# Reading a minibinder interface on a cyanobacterial FHA domain protein

An arginine sits on a strand of our target, an FHA domain-containing protein from Cyanobacteriota, and hydrogen-bonds to the backbone at the end of a 64-residue minibinder. From there we follow the binder one step at a time, making each swap on the best design so far, the baseline. Every structure and binding change here is computed by a model, not measured.

The target sequence: MKKSAGNVISDNVLSLPWDALFNNVENDFDVANTVADSILKAKDRCQITPFYVQAVIANSSVFLVSNTGSSETLHLTHAGTCWLLGKSGTCALPVADSTVDPCHAVIRCTPESGFFIADVGSQAGTRLNRRRLVPQKRQALRDGDMIELGELVLEFFVDNFDRVKDPLDACEITYTGYEITYTGMETYPGS

The starting binder: SSEVLRQMLKNLKELLQIVQKMYKEFLKEMKKEGALDQEEADEYEADIHEIKSLIAAVEIALEP

Predicted starting complex, target first:
Amino acid sequence: MKKSAGNVISDNVLSLPWDALFNNVENDFDVANTVADSILKAKDRCQITPFYVQAVIANSSVFLVSNTGSSETLHLTHAGTCWLLGKSGTCALPVADSTVDPCHAVIRCTPESGFFIADVGSQAGTRLNRRRLVPQKRQALRDGDMIELGELVLEFFVDNFDRVKDPLDACEITYTGYEITYTGMETYPGS
Amino acid sequence: SSEVLRQMLKNLKELLQIVQKMYKEFLKEMKKEGALDQEEADEYEADIHEIKSLIAAVEIALEP
Repeated sequence: MKKSAGNVISDNVLSLPWDALFNNVENDFDVANTVADSILKAKDRCQITPFYVQAVIANSSVFLVSNTGSSETLHLTHAGTCWLLGKSGTCALPVADSTVDPCHAVIRCTPESGFFIADVGSQAGTRLNRRRLVPQKRQALRDGDMIELGELVLEFFVDNFDRVKDPLDACEITYTGYEITYTGMETYPGS
Repeated sequence: SSEVLRQMLKNLKELLQIVQKMYKEFLKEMKKEGALDQEEADEYEADIHEIKSLIAAVEIALEP
């Protein structure tokens, strides 16, 4: 028999929230299609756990993609620079695990420092590559890092579609804007 | 914008003080009545913890 009906890739395509992706890349179909393949294949990069958070840098915007809230639907954040993770459905990245606080940790990025993570005073704590984080103290977060939110283990990935390898691209600084994507802090980006 | 975040931080700190005061008054009433409403006490504790966590998140967002 040829490929299975729908094959695993087609089912994952149905789980991608295309409207959210198009919004995050300002309705640029070429950019959306370019990044969609990476988004749908991110789960195949996991080495230790089936859960991940993928940072996508595209069209001068940054957003996060995760499978921590639902096994059948990928979650995409709004484009921004700061994302609250936690069990509360109002977090930018909901995490469905009983050991995770309603508001547990923050992932943030800046052009100067790249990505980092900080624990916001969670009950069970946060570990980065098995090292317990001091609450509210940021730690650099890199592609392939392992994050533990309480007992939930996830891996962090970075995919930069704006990076230019030529030294003439002195403007490779990724603009990420200021949008805060957790509840009560969101502003009106671009409006 | 940093201005919006700073205002939000101020508002959260004020909210925290209000909720902590309400919790203290609640505890006084429970002691006077000799009755424990553990569910409501747990709700106060959870709200206070969540507000503190939000304050921390905003402070992190305001870091240079």

That arginine is the target's Arg108. The binder begins with two helices, and the second lies along the target, from His49 beside the target's Asp101, past the target's Cys103 and Val120, to a short tail.

## 1. L54F

What's the likely effect of L54F on binding? Likely no real change. In the second helix, the binder's Leu54 rests against the target's Cys103. The larger phenylalanine meets the target's Leu84 instead, and the binder shifts. One hydrophobic contact seems simply to replace another, so Leu54 stays.

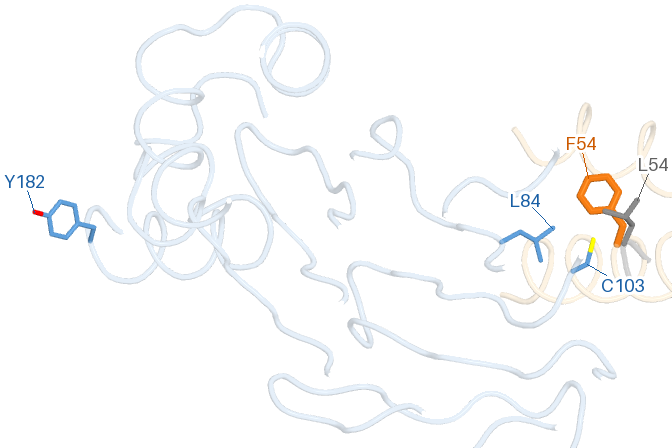
L54F near the target's Leu84, Cys103 and Tyr182, with the old side chain in gray, the new one in orange and target residues in blue. Here and below, any dashes link polar atoms that lie close in one sampled model; the description keeps to bonds found in a majority of the models.

## 2. S53I

Is the S53I variant predicted to be a poorer binder than the baseline? Yes, a poorer binder. The binder's small Ser53, also in the second helix, only grazes the target's Cys103 and Val120. With isoleucine, the model cannot place the binder reliably. A light contact need not mean spare room, and a branched side chain may crowd this spot. We keep the serine.

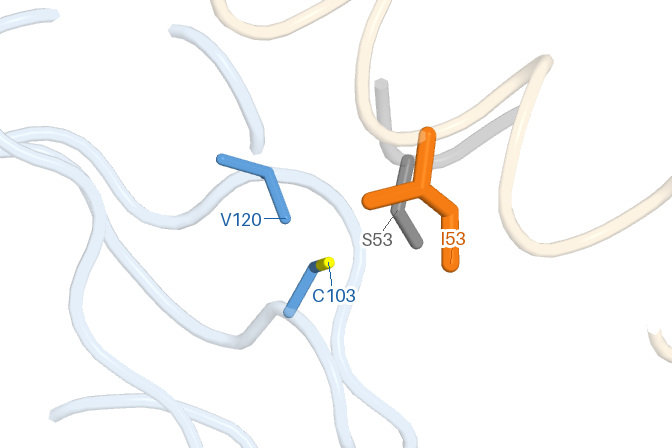
S53I beside the target's Cys103 and Val120.

## 3. I18E and D47N

If you tried I18E and D47N together, what would you anticipate for binding? A predicted improvement. Neither binder position, 18 in the first helix or 47 in the second, touches the target consistently before or after. The binder shifts, and its Ala61 even loses a backbone hydrogen bond to the target's Arg108. The contacts don't explain the gain, and we cannot credit either swap alone. Both enter the baseline.

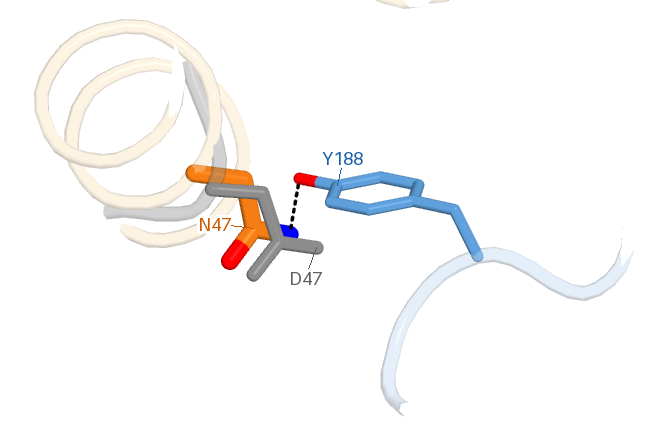
D47N with the target's Tyr188.

## 4. A57V

What happens to binding if we go with A57V? It is predicted to weaken. The binder's Ala57 faces a hydrophobic patch from the second helix, just brushing the target's Leu84, Val106 and Val120. Valine presses more firmly on Val106 and Val120, but the binder moves. Its extra bulk may stop the helix from settling, and valine is also a poorer helix former. Ala57 stays.

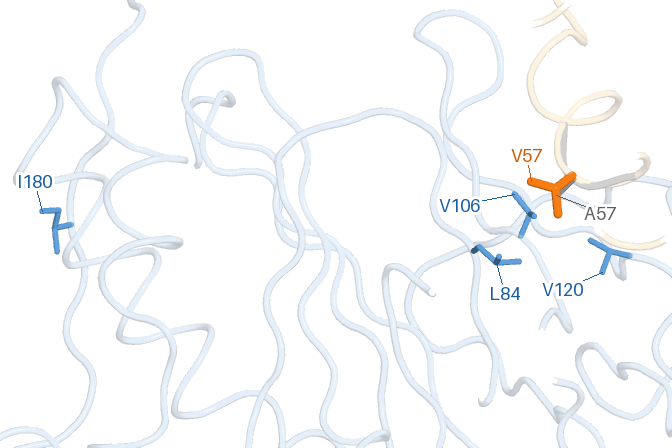
A57V among the target's Leu84, Val106, Val120 and Ile180.

## 5. H49Y and L54H

What's the likely effect of H49Y with L54H? Likely a large loss in binding. In the baseline, the binder's His49 hydrogen-bonds to the target's Asp101 and lies against its Ser122 and Gln123, while Leu54 touches the target's Cys103. The variant has no dependable placement. Tyrosine is longer than histidine and may miss the aspartate, while histidine is more polar than leucine. This step cannot separate the two effects, and neither swap is kept.

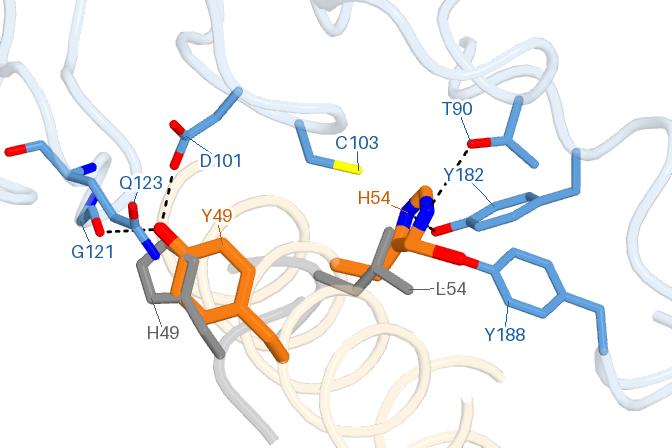
H49Y and L54H near the target's Thr90, Asp101, Cys103, Gly121 and Gln123.

## 6. N11R and E63Q

Should we expect a poorer binder from N11R with E63Q? Yes, the prediction is poorer. Binder position 11, in the first helix, stays clear of the target with either residue. In the tail, Glu63 makes a backbone hydrogen bond to the target's Arg108 and a salt bridge with its Arg138. Neutral glutamine keeps the backbone bond but loses the salt bridge, and the binder shifts. The missing charge is a plausible cause, though N11R may contribute. Both are dropped.

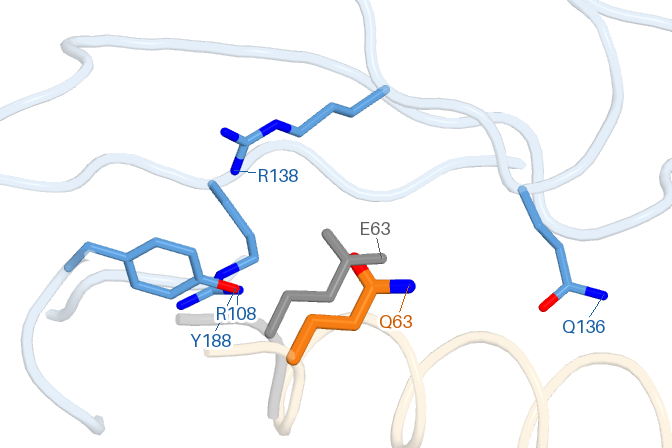
E63Q with the target's Arg108, Gln136, Arg138 and Tyr188.

## 7. E50K

If you tried E50K, what outcome for binding would you anticipate? A computed decline. The binder's Glu50, in the second helix, leans on the target's Pro102. Lysine keeps that contact and also reaches the target's Leu14, so extra contact is no guarantee of a gain. The reversed charge may be unfavorable, but the contacts themselves show no cause. Glu50 stays.

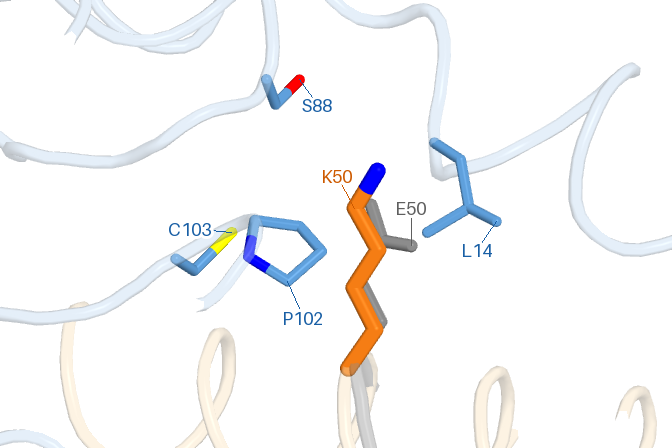
E50K near the target's Leu14, Ser88, Pro102 and Cys103, with the old binder laid onto the new pose.

## 8. A57E and E63Y

What happens to binding with A57E and E63Y? In the model it gets much weaker. No reliable complex emerges, so we reason from the old contacts. Glutamate at binder position 57 would push a charge toward the target's Leu84, Val106 and Val120, where shedding water is costly. Tyrosine at 63 cannot form the salt bridge with the target's Arg138. Either could be responsible, and the baseline stands.

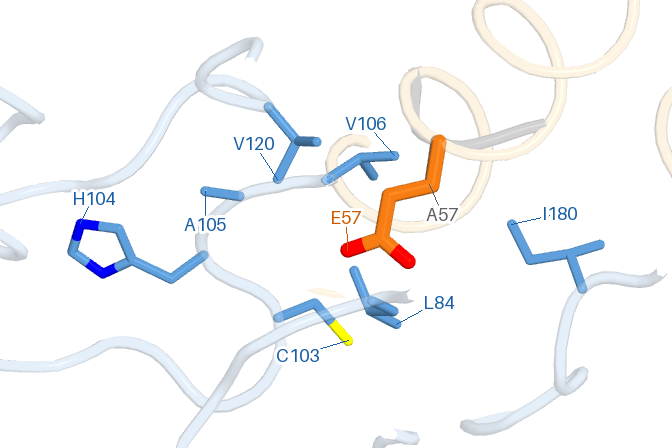
A57E near the target's Leu84, Val106 and Val120, with the variant laid onto the earlier design's pose.

## 9. A56L and A61Y

What's the likely effect of A56L with A61Y? Likely a loss in binding. Late in the second helix, the binder's Ala56 touches the target's Val120 and Gln136, and Ala61 skims its Cys82 and Arg108. With both enlarged, the model is unsure where the binder sits. At least one side chain probably fits badly, but we cannot tell which. Neither carries forward.

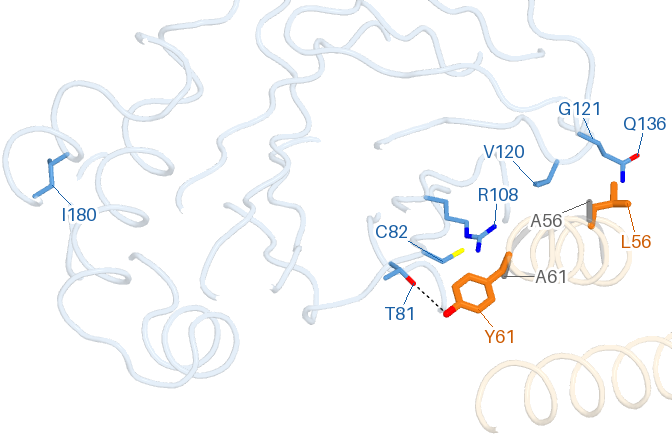
A56L and A61Y near the target's Cys82, Arg108, Val120 and Gln136.

## 10. Q20E and A56I

Is the variant with Q20E and A56I expected to bind more poorly than the baseline? No, it is predicted to be a better binder. Binder position 20, in the first helix, has no lasting target contact either way. Ile56 meets the same target residues as alanine, Val120 and Gln136, but offers more hydrophobic surface. The binder shifts, and its Ser53 gains a hydrogen bond to the backbone of the target's Val120. A snugger fit is a reasonable reading, although Q20E may share the credit. Both join the baseline.

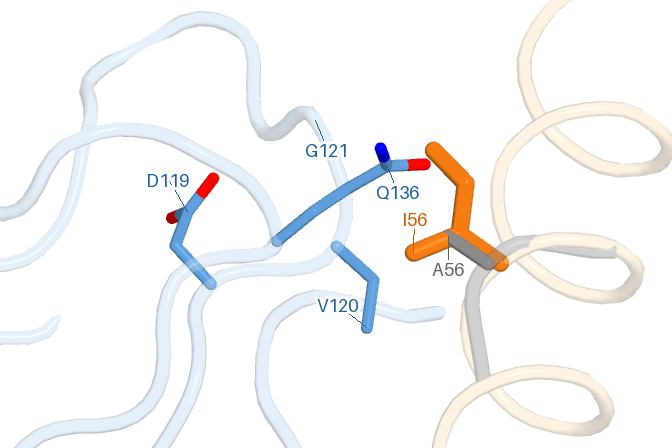
A56I beside the target's Asp119, Val120, Gly121 and Gln136.

## 11. A57R and E63P

If you tried A57R with E63P, what would you anticipate for binding? A steep predicted decline. The model finds no convincing arrangement. Arginine would force a long, charged side chain into the hydrophobic patch that the binder's Ala57 lightly touches. Proline restricts the tail's backbone and could disturb the hydrogen bond from position 63 to the target's Arg108. We cannot divide the blame, and we discard both.

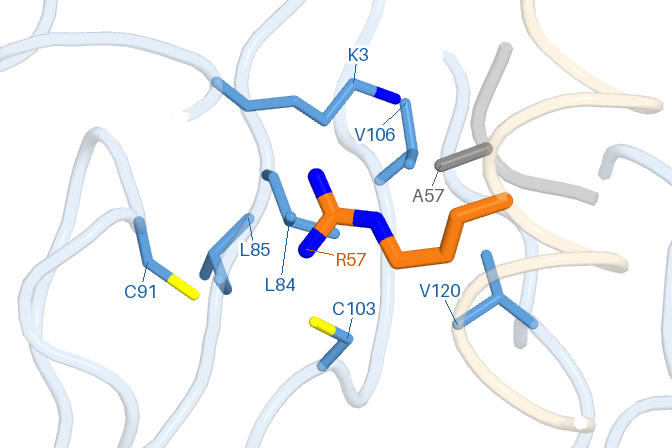
A57R near the target's Leu84, Val106 and Val120, with the variant laid onto the earlier design's pose.

## 12. L54H

What happens to binding if we go with L54H alone? It is predicted to improve greatly. Where the binder's Leu54 touches only the target's Cys103, histidine also nestles against its Val13, Trp18 and Thr90, and hydrogen-bonds to Thr90. Elsewhere, the binder's Ser53 settles on Cys103, and in its first helix Leu5 meets the target's Ala20 and Leu12 the target's Trp18.

Histidine offers a flat ring together with polar nitrogens, which may be why it succeeds where phenylalanine makes little difference. The result also casts suspicion on H49Y in step 5, although the baseline has changed since then. His54 is kept.

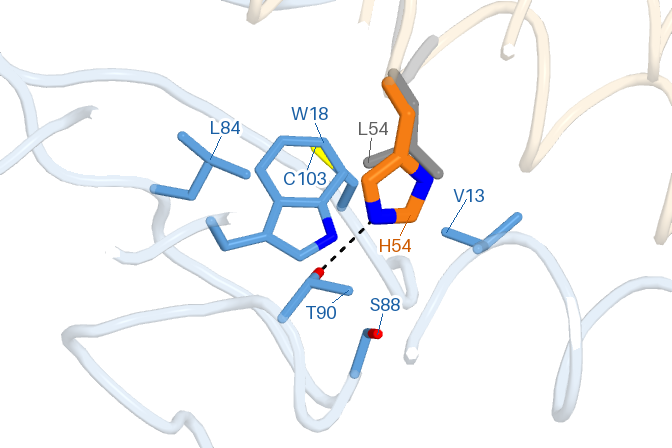
L54H among the target's Val13, Trp18, Thr90 and Cys103, with the old binder laid onto the new pose.

## 13. N47F and E63R

What's the likely effect of N47F with E63R? Likely a large loss in binding. By now the binder's Asn47 lies against the target's Ala5 and Ile9 and hydrogen-bonds to the Ala5 backbone, a bond that a phenylalanine side chain cannot make. Arginine at 63 would replace the salt bridge to the target's Arg138 with a meeting of like charges. The variant cannot be placed with confidence, and either swap could be the reason. The baseline holds.

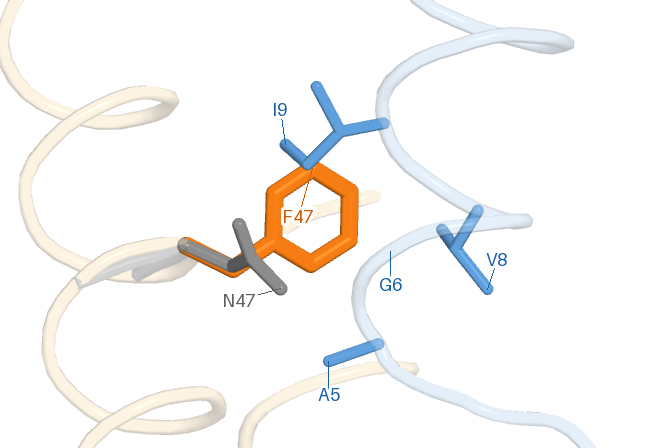
N47F near the target's Ala5, Gly6, Val8 and Ile9, with the variant laid onto the earlier design's pose.

## 14. V19L

Is the V19L variant predicted to bind more poorly than the baseline? No, it comes out about equivalent. In the first helix, the binder's Val19 makes only glancing contact with the target's Val8. Leucine rests on the target's Ala5 instead, and the binder's Glu18 gains a salt bridge with the target's Lys3. These contacts may be too peripheral to matter much. Val19 stays.

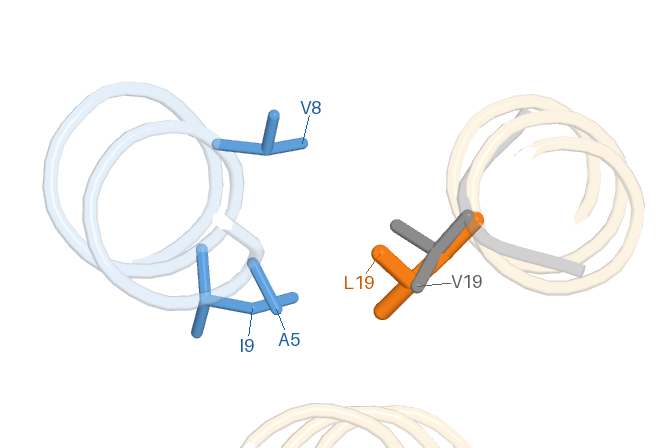
V19L beside the target's Ala5, Val8 and Ile9.

## 15. E63N and P64F

If you tried E63N with P64F, what outcome for binding would you anticipate? A sharp computed decline. Asparagine lacks the charge that pairs the binder's Glu63 with the target's Arg138. Phenylalanine adds bulk and backbone freedom where the terminal Pro64 only brushes the target's Arg108 and Arg138. The binder's position becomes uncertain, perhaps because the tail loses its hold. The effects are not separable, and neither swap is kept.

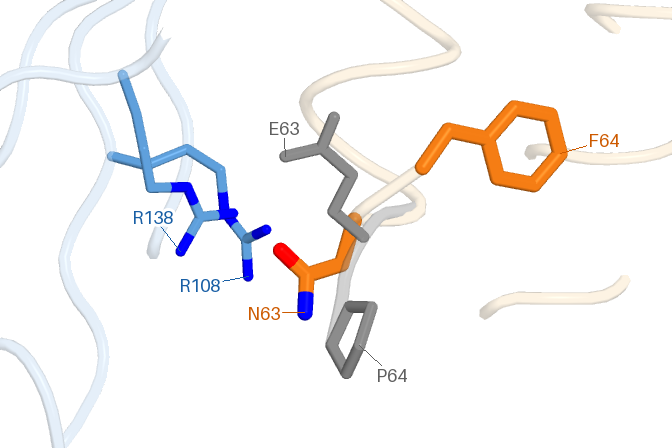
E63N and P64F near the target's Arg108 and Arg138, with the variant laid onto the earlier design's pose.

## What the target wants

The best design comes from step 12 and carries I18E, Q20E, D47N, L54H and A56I. It is predicted to bind far better than the start, with a confidently modelled interface.

Its sequence: SSEVLRQMLKNLKELLQEVEKMYKEFLKEMKKEGALDQEEADEYEANIHEIKSHIIAVEIALEP

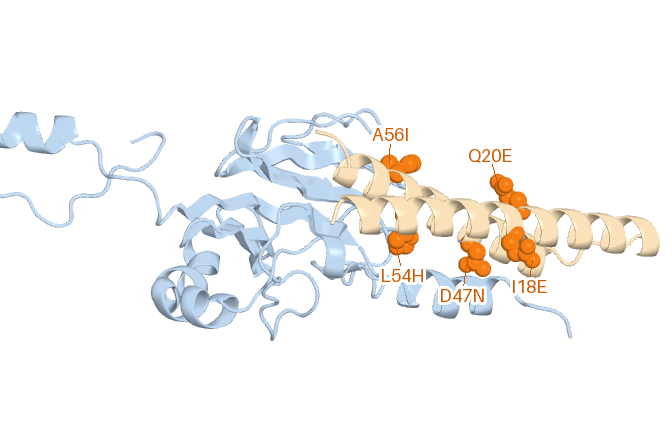
The final complex, with the target in pale blue, the binder in pale orange and side chains that differ from the start as orange spheres.

The predictions favor a second helix that pairs close hydrophobic fit with well-placed polar groups. The clearest preference is histidine at binder position 54, between the target's Trp18, Thr90 and Cys103. Nearby, the small Ser53 and Ala57 fare better than branched replacements, while isoleucine is accommodated at 56 against the target's Val120. Glutamate is preferred to lysine at 50.

The modelled polar anchors are the binder's Asn47 to the target's Ala5 backbone, His49 to Asp101 and the Gly121 backbone, and Glu63 to Arg138, with the backbone of Ile60 and Glu63 holding the target's Arg108. From the first helix, Val4, Leu5, Met8, Leu12 and Leu15 cover the target's N-terminal region, including Trp18.

The predictions argue against added bulk at 53 or 57. Less directly, because those swaps come only in pairs, they discourage a charge at 57, large aromatic replacements at 47, 49 or 61, and giving up the glutamate at 63.